Edits to a minibinder against a Flavobacterium IPExxxVDY family protein

The target was an IPExxxVDY family protein from Flavobacterium sp., possibly a single domain of it, with this sequence: MAIHRLYIDEFESTNYFLIAIHTNLEDFRLGYFINKSLDLELKKNPTDIPIESKEGKTNFARFEFNDENKAINWNLIENKSQIITQNKNSTIDLFADVKIQTLKKVYLLPEFKKVDFFLKVNYDDEIKISELINKLNKIEQISTIYQIDINNIKNKNNLIF

The starting minibinder had this sequence: GEGEEEGEEEEIKERLKPLYEILYKIFEKIAEKLDEIAKGSKHEAKAKEKILKIFWIMSQKQDPDKAVVQILDLIKEILELLAED

Predicted structure:
Amino acid sequence: MAIHRLYIDEFESTNYFLIAIHTNLEDFRLGYFINKSLDLELKKNPTDIPIESKEGKTNFARFEFNDENKAINWNLIENKSQIITQNKNSTIDLFADVKIQTLKKVYLLPEFKKVDFFLKVNYDDEIKISELINKLNKIEQISTIYQIDINNIKNKNNLIF
Amino acid sequence: GEGEEEGEEEEIKERLKPLYEILYKIFEKIAEKLDEIAKGSKHEAKAKEKILKIFWIMSQKQDPDKAVVQILDLIKEILELLAED
């Protein structure tokens, strides 16, 4: 009886590696190179990561690959997004449709503003993180890749989706 | 009876894999060149969107025969956009 419930709870473990990626690549292009380098099938997930801030609601794109054979779940996640705000749109005056757009930068993890993308690797079994980073470092258009110590993350709830 | 055709199809697919790998590398280079050419075009935004779709298609593990056709169509569309300048 209790053993079955404990087994389920262990599979919902928060065991993961978080890798910071600094790059000027666009998300689809980065996803392509990561898929090629690590033999993954990252796909744009239709469910973005919703974050509420004082500026409004923001969505952060993510690419996901669930490797059921190895029990590893991969997520490539944007750290930087933008809120486009508009003052009132009016269609009352045919010649005075004034739209004022304000661009505000928002971050999934604001403590890491310089990071462009995160690669989150959820695992049940051990993963050779050094081998992973070595393969990613071969991607020419990536400037810097390093593991983030998850104990230094202040906004951990933003990584739960 | 039809085992001979099944084995032949698998052999052809295996021989085509290196060709598709080469084609994808060529498509990477073409997409990079098109991105450079599109800078400053009045159609830059539309061309950029199609270029990113090429990388999306290449990143998915799908039938390479269909993927190659889709990518060639996107290249053609980008060239048509850029030729309007």

All structures here, and all verdicts on whether binding rose, fell or held, were computed rather than measured.

The first variant changed Lys48 to Leu in the binder's second helix, and its predicted affinity sank below that of the starting design, which served as the reference. The edit traded a positive charge for a hydrophobic side chain, but neither design could be placed reliably on the target, so no contact explained the drop. The edit was discarded.

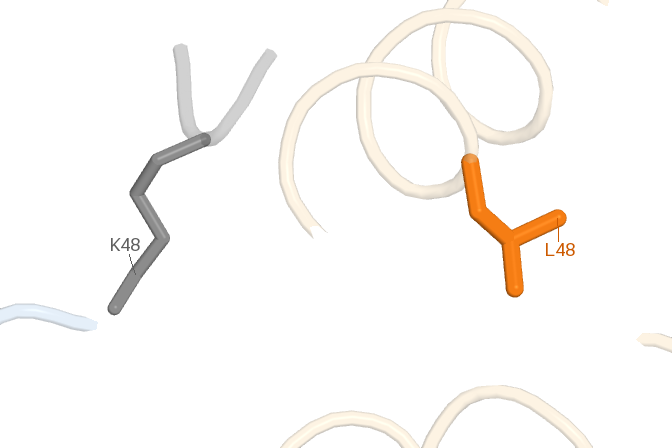
Lys48 to Leu, with no target residue near enough to draw; close-ups show the old side chain in gray, the new one in orange and target residues in blue. Only one of the repeated predictions is pictured each time, with dashes for its possible hydrogen bonds; some don't hold up in repeat predictions, and the text doesn't count them.

Following Glu32 to Arg in the binder's first helix, together with Lys48 to Arg, the target was predicted to be bound worse than by the reference. One edit reversed a charge and the other preserved one. The binding mode remained uncertain, and the loss could not be assigned to either. Neither was kept.

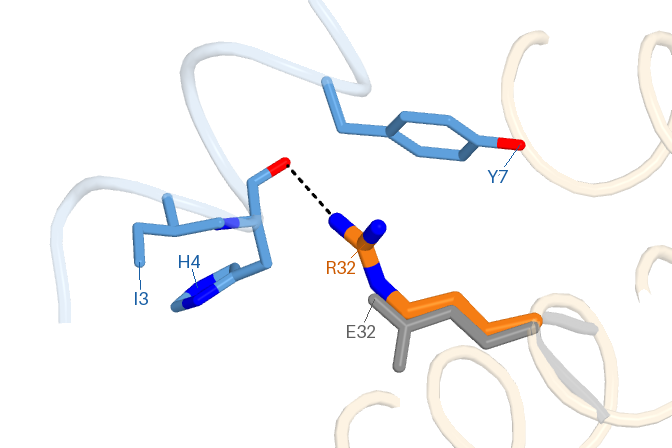
Glu32 to Arg, with the designs superposed and target Ile3, His4 and Tyr7 drawn.

With Ser59 to Pro in the second helix, the modelled association seemed to deteriorate. Proline lacks the backbone amide hydrogen and tends to disrupt helices, which may have mattered, though there was no dependable complex in which to check. The serine stayed.

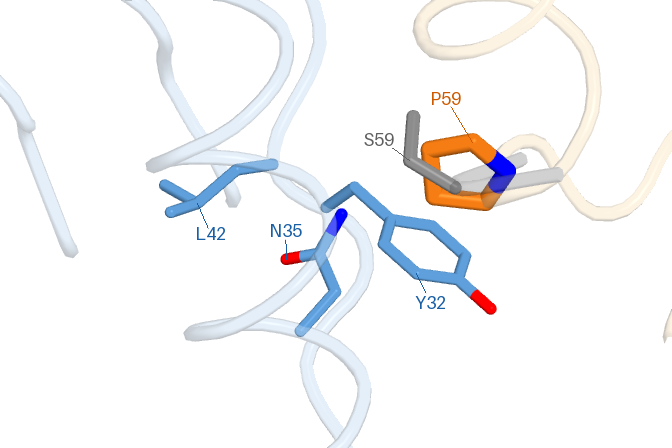
Ser59 to Pro, with target Tyr32, Asn35 and Leu42.

Ser59 to Trp was assessed next, and the binder was predicted to underperform the reference. Replacing a small hydroxyl with a bulky indole left the binder still without a settled position. Contacts offered no explanation, and the edit was dropped.

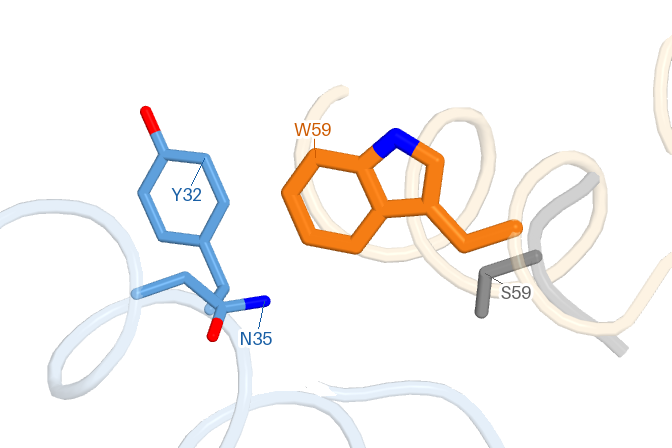
Ser59 to Trp, with the designs superposed and target Tyr32 and Asn35 drawn.

The Lys25 to Glu variant's predicted affinity stayed about level with the reference. This charge reversal in the first helix did nothing to resolve where the binder sat, and the starting design remained the reference.

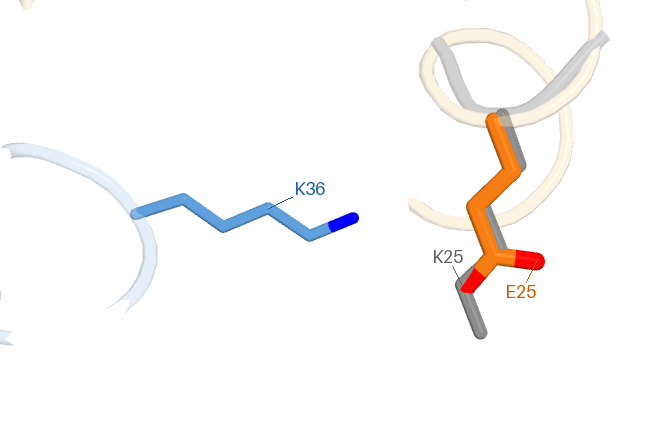
Lys25 to Glu, with target Lys36.

Following Leu52 to Ile in the second helix, the target was predicted to be bound far better than by the reference. A well-defined complex appeared, with the binder's Ile52 resting against the target's Phe28. Leucine and isoleucine have the same mass and differ in where they branch, so a subtle change in packing may have helped the helix settle beside that ring. With no trustworthy earlier structure to compare, this remained an inference. The variant became the reference.

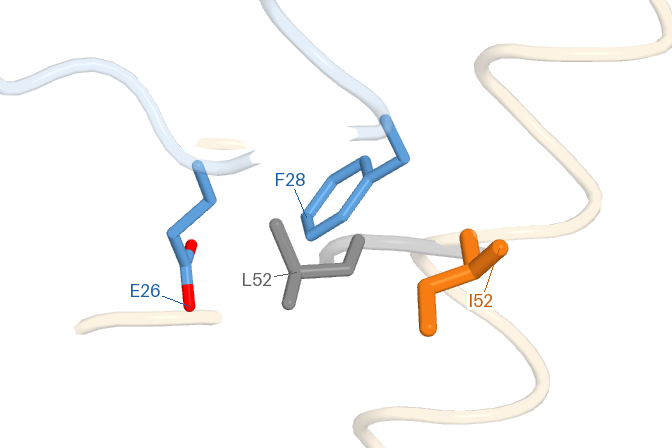
Leu52 to Ile, with target Glu26 and Phe28.

With Phe55 to Leu in the second helix and Lys61 to Gln in the following loop, the modelled association seemed to deteriorate sharply. In the reference, the binder's Phe55 lay against target Phe28, Arg29 and Tyr32. Its Lys61 formed a salt bridge with target Asp39, and both packed against and made a backbone hydrogen bond to target Glu41. The variant gave up an aromatic ring and a positive charge at once, and no longer docked convincingly. Either loss could have been responsible, and both edits were discarded.

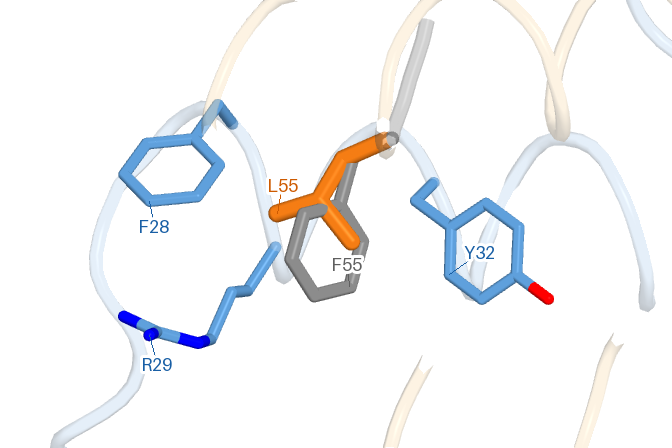
Phe55 to Leu, with the designs superposed and target Phe28, Arg29 and Tyr32 drawn.

Assessed alone, Lys61 to Leu gave a binder predicted to underperform the reference by a wide margin. Leucine offers hydrocarbon for packing but has no charge to pair with the target's Asp39, and the complex again became uncertain. This suggested that the target's acidic loop needed more than a nonpolar partner. Lys61 was retained.

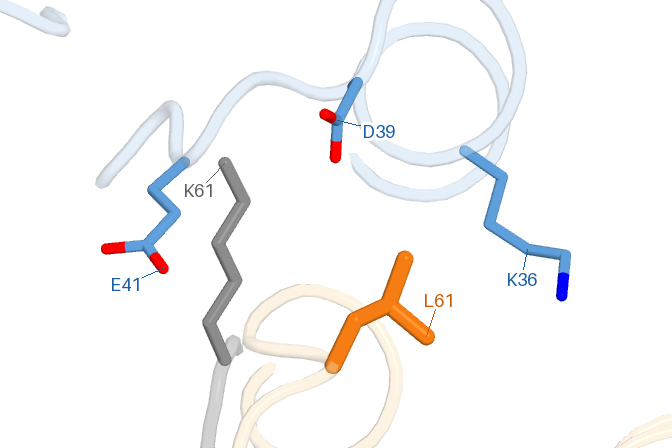
Lys61 to Leu, with the designs superposed and target Lys36, Asp39 and Glu41 drawn.

The Lys61 to Tyr variant's predicted affinity also sank far below the reference. The tyrosine kept no consistent contact with the target, where lysine had engaged both Asp39 and Glu41. A hydroxyl on a rigid ring was apparently no substitute for a flexible, positively charged side chain, and the edit was dropped.

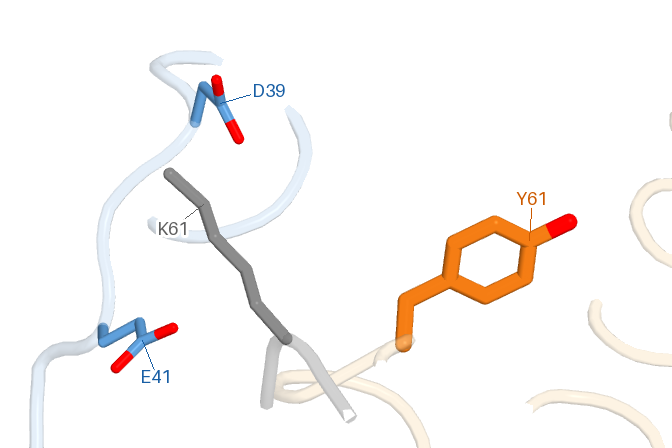
Lys61 to Tyr, with target Asp39 and Glu41.

Following Glu28 to Gln in the first helix, the target was predicted to be bound far worse than by the reference. The binder's Glu28 had packed against target Tyr32 and hydrogen-bonded to it, whereas the variant could not be positioned with any certainty. Glutamine has nearly the same shape, which pointed to the charge: a carboxylate is a stronger acceptor for a tyrosine hydroxyl, and would also complement the target's nearby Lys36. Glu28 stayed.

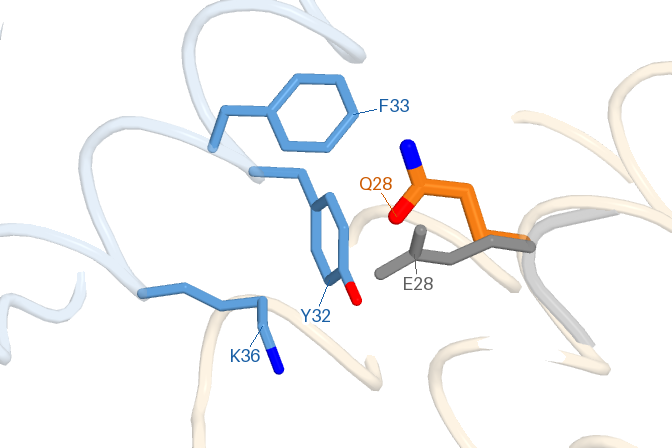
Glu28 to Gln, with the designs superposed and target Tyr32, Phe33 and Lys36 drawn.

With Ser59 to Thr, the modelled association seemed to deteriorate greatly. The binder's serine had both touched and hydrogen-bonded to target Asn35, and threonine kept only the packing. The binder also shifted on the target, and its Lys61 lost the backbone hydrogen bond to Glu41. The added methyl group probably crowded a tight spot, a reading compatible with the earlier results for proline and tryptophan. The edit was not kept.

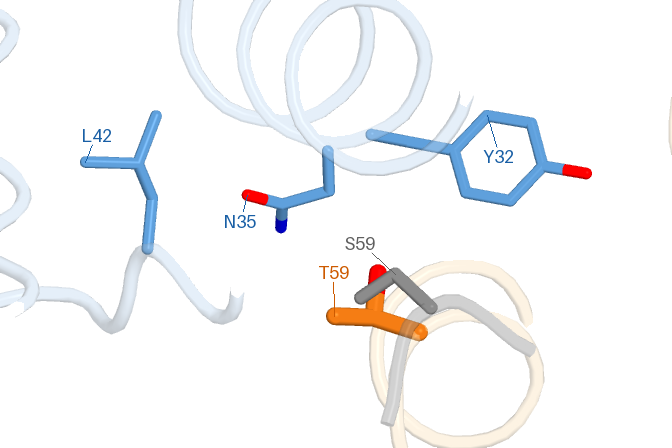
Ser59 to Thr, with target Tyr32, Asn35 and Leu42.

Ile51 to Ala and Phe55 to Tyr, both in the second helix, were assessed together, and the binder was predicted to fall far short of the reference. Its Ile51 had only grazed target Phe28, while Phe55 had lain against Phe28, Arg29 and Tyr32. The variant had no reliable binding mode. Alanine may have removed support at the edge of this patch, or the new hydroxyl may have been hard to bury, but the two effects could not be separated. Both edits were dropped.

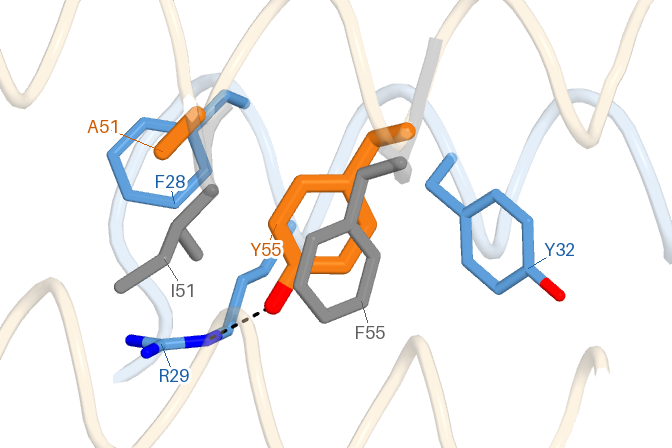
Phe55 to Tyr and Ile51 to Ala, with target Phe28, Arg29 and Tyr32.

The Phe55 to Trp variant's predicted affinity sank below the reference. The indole preserved the packing on target Phe28, Arg29 and Tyr32 and reached Phe33 as well, but the binder's Lys61 lost its backbone hydrogen bond to target Glu41. The larger ring may have nudged the helix enough to disturb the loop beyond it, so that touching more of the target did not pay. Phe55 was retained.

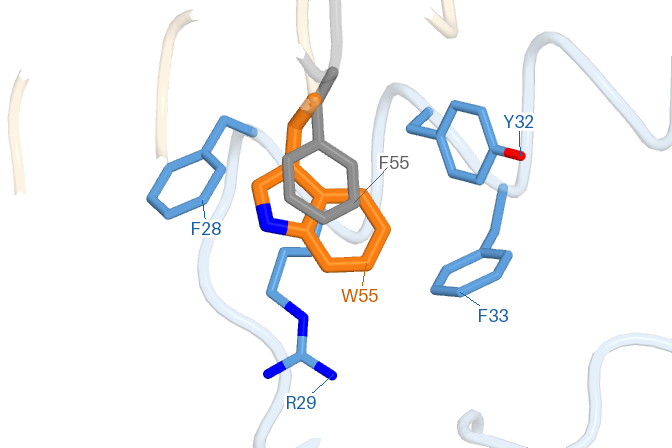
Phe55 to Trp, with target Phe28, Arg29, Tyr32 and Phe33.

Following Glu32 to Trp, the target was predicted to be bound far worse than by the reference. The binder's glutamate had lain along target Arg29 and formed a salt bridge with it. Tryptophan packed on Arg29 and Phe33 but could not make that ion pair. The charge was probably worth more here than the extra nonpolar surface, and the edit was discarded.

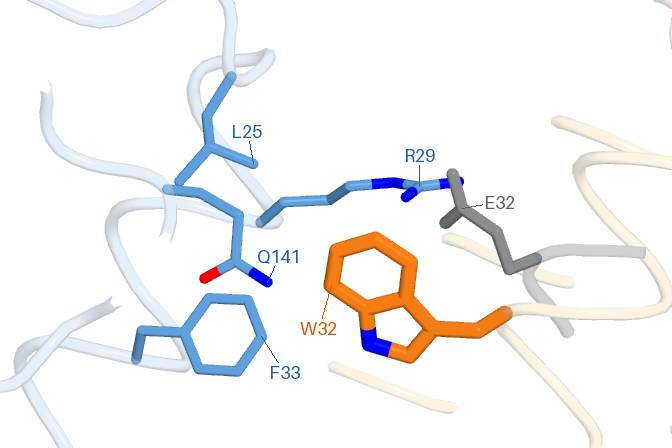
Glu32 to Trp, with target Leu25, Arg29, Phe33 and Gln141.

With Phe55 to His, the modelled association seemed to deteriorate sharply. The binder lost its defined seat on the target. Histidine is aromatic, but smaller and more polar than phenylalanine, and presumably made a poor partner for target Phe28, Tyr32 and the stem of Arg29. Taken with the tryptophan result, this suggested that the site was particular about both size and polarity. The reference stood.

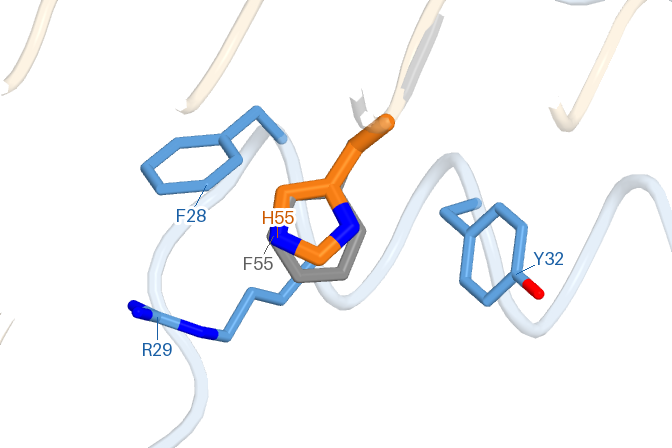
Phe55 to His, with the designs superposed and target Phe28, Arg29 and Tyr32 drawn.

Gln60 to Arg and Lys61 to Phe, neighbors in the binder's loop, were assessed together, and the binder was predicted to underperform the reference. Gln60 had brushed target Glu41, Leu42 and Lys43, whereas arginine brushed only Glu41. Phe61 made no lasting contact, so the lysine's interactions with target Asp39 and Glu41 were gone. The drop was milder than with leucine or tyrosine at 61, perhaps because arginine kept a positive charge near the acidic loop, though neither edit was tested alone. Neither was carried forward.

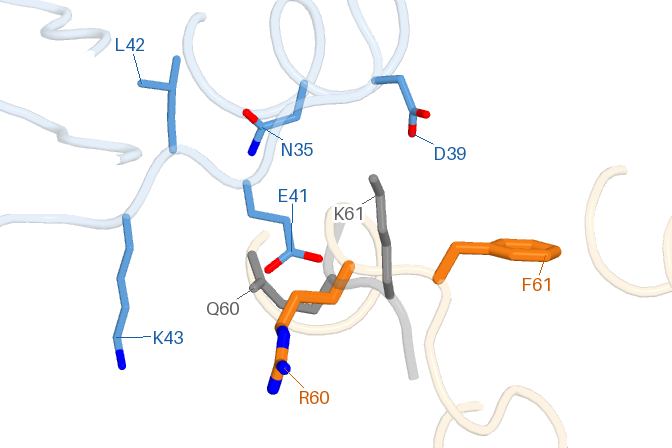
Lys61 to Phe and Gln60 to Arg, with target Asn35, Asp39, Glu41, Leu42 and Lys43.

The Glu32 to Asp variant's predicted affinity rose above the reference. The binder's aspartate kept the salt bridge to target Arg29 while giving up glutamate's packing against it. Being shorter and less flexible, it may have made the same ion pair at a smaller cost in ordering. As with tryptophan at this position, charge appeared to matter more than contact area. This variant became the reference.

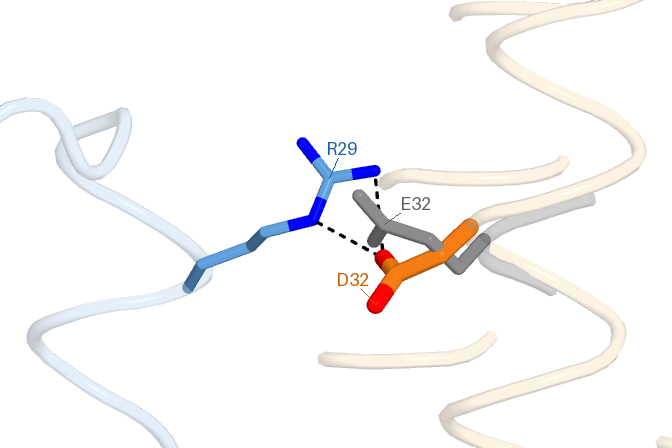
Glu32 to Asp, with target Arg29.

Following Ile52 to Lys, together with Val69 to Ile in the third helix, the target was predicted to be bound better than by the reference. The binder's Lys52 packed on target Phe28 as isoleucine had, so a branched side chain was not required there. Lysine can lay its hydrocarbon stem along a ring, and its charge can interact favorably with an aromatic face. Residue 69 had no sustained target contact before or after, so any effect from it was probably through the binder's own packing. The contacts did not show which edit helped, and both were kept.

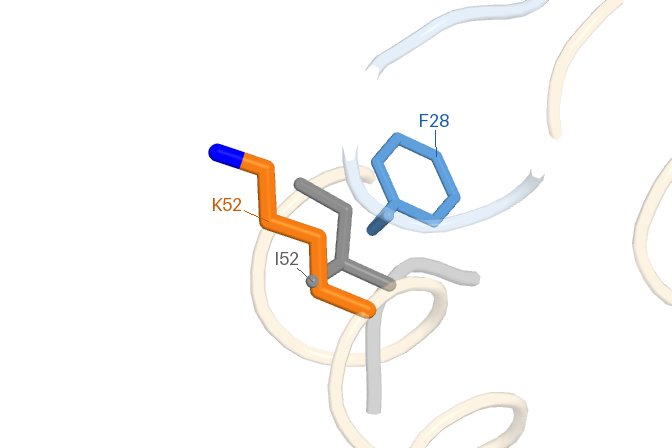
Ile52 to Lys, with target Phe28.

That variant was the best overall, with a confidently modelled interface and predicted binding far better than the starting design's. It carried Asp32, Lys52 and Ile69, in this sequence: GEGEEEGEEEEIKERLKPLYEILYKIFEKIADKLDEIAKGSKHEAKAKEKIKKIFWIMSQKQDPDKAVIQILDLIKEILELLAED

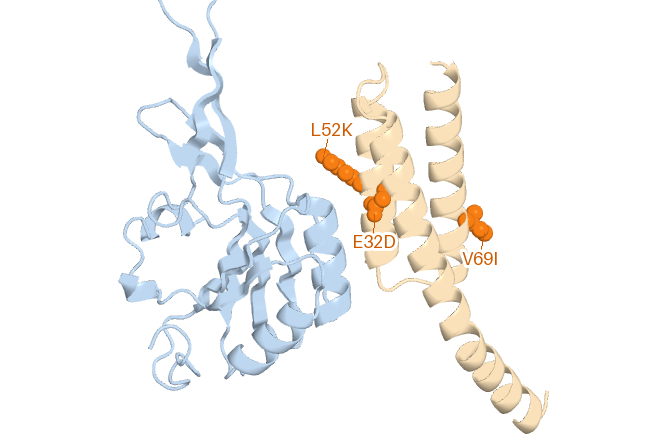
The whole final complex, with the target in pale blue, the binder in pale orange and side chains that differ from the start as orange spheres.

For this target, the predictions favored nonpolar packing on the helix bearing Phe28, Arg29 and Tyr32, ringed by matched charges. At the center they preferred phenylalanine at binder position 55. Around it, Ile51 and Lys52 rested on target Phe28, and Met58 on target Tyr32. Position 52 did better with isoleucine than leucine, and accepted lysine alongside Ile69.

On the binder's first helix, the predictions favored acids: glutamate at 28 for target Tyr32 and Lys36, and aspartate at 32 for target Arg29. The binder's Asp35, never edited, also paired with Arg29, although it lay near the like-charged target Glu26. Lysine was favored at binder position 48, where it finally bridged to Glu26 and packed on Phe28 despite the nearby Arg29. Toward the target's loop, the preference was for a small serine at 59 to hydrogen-bond with Asn35, and lysine at 61 to engage Asp39 and Glu41, while the binder's untested Trp56 lay against Glu41 and Lys43.

The predictions argued against removing the charge at binder positions 28, 32 or 61, enlarging Ser59 even by a methyl group, and giving position 55 a bulkier or more polar ring. Extra packing did not make up for a lost salt bridge or hydrogen bond in these models.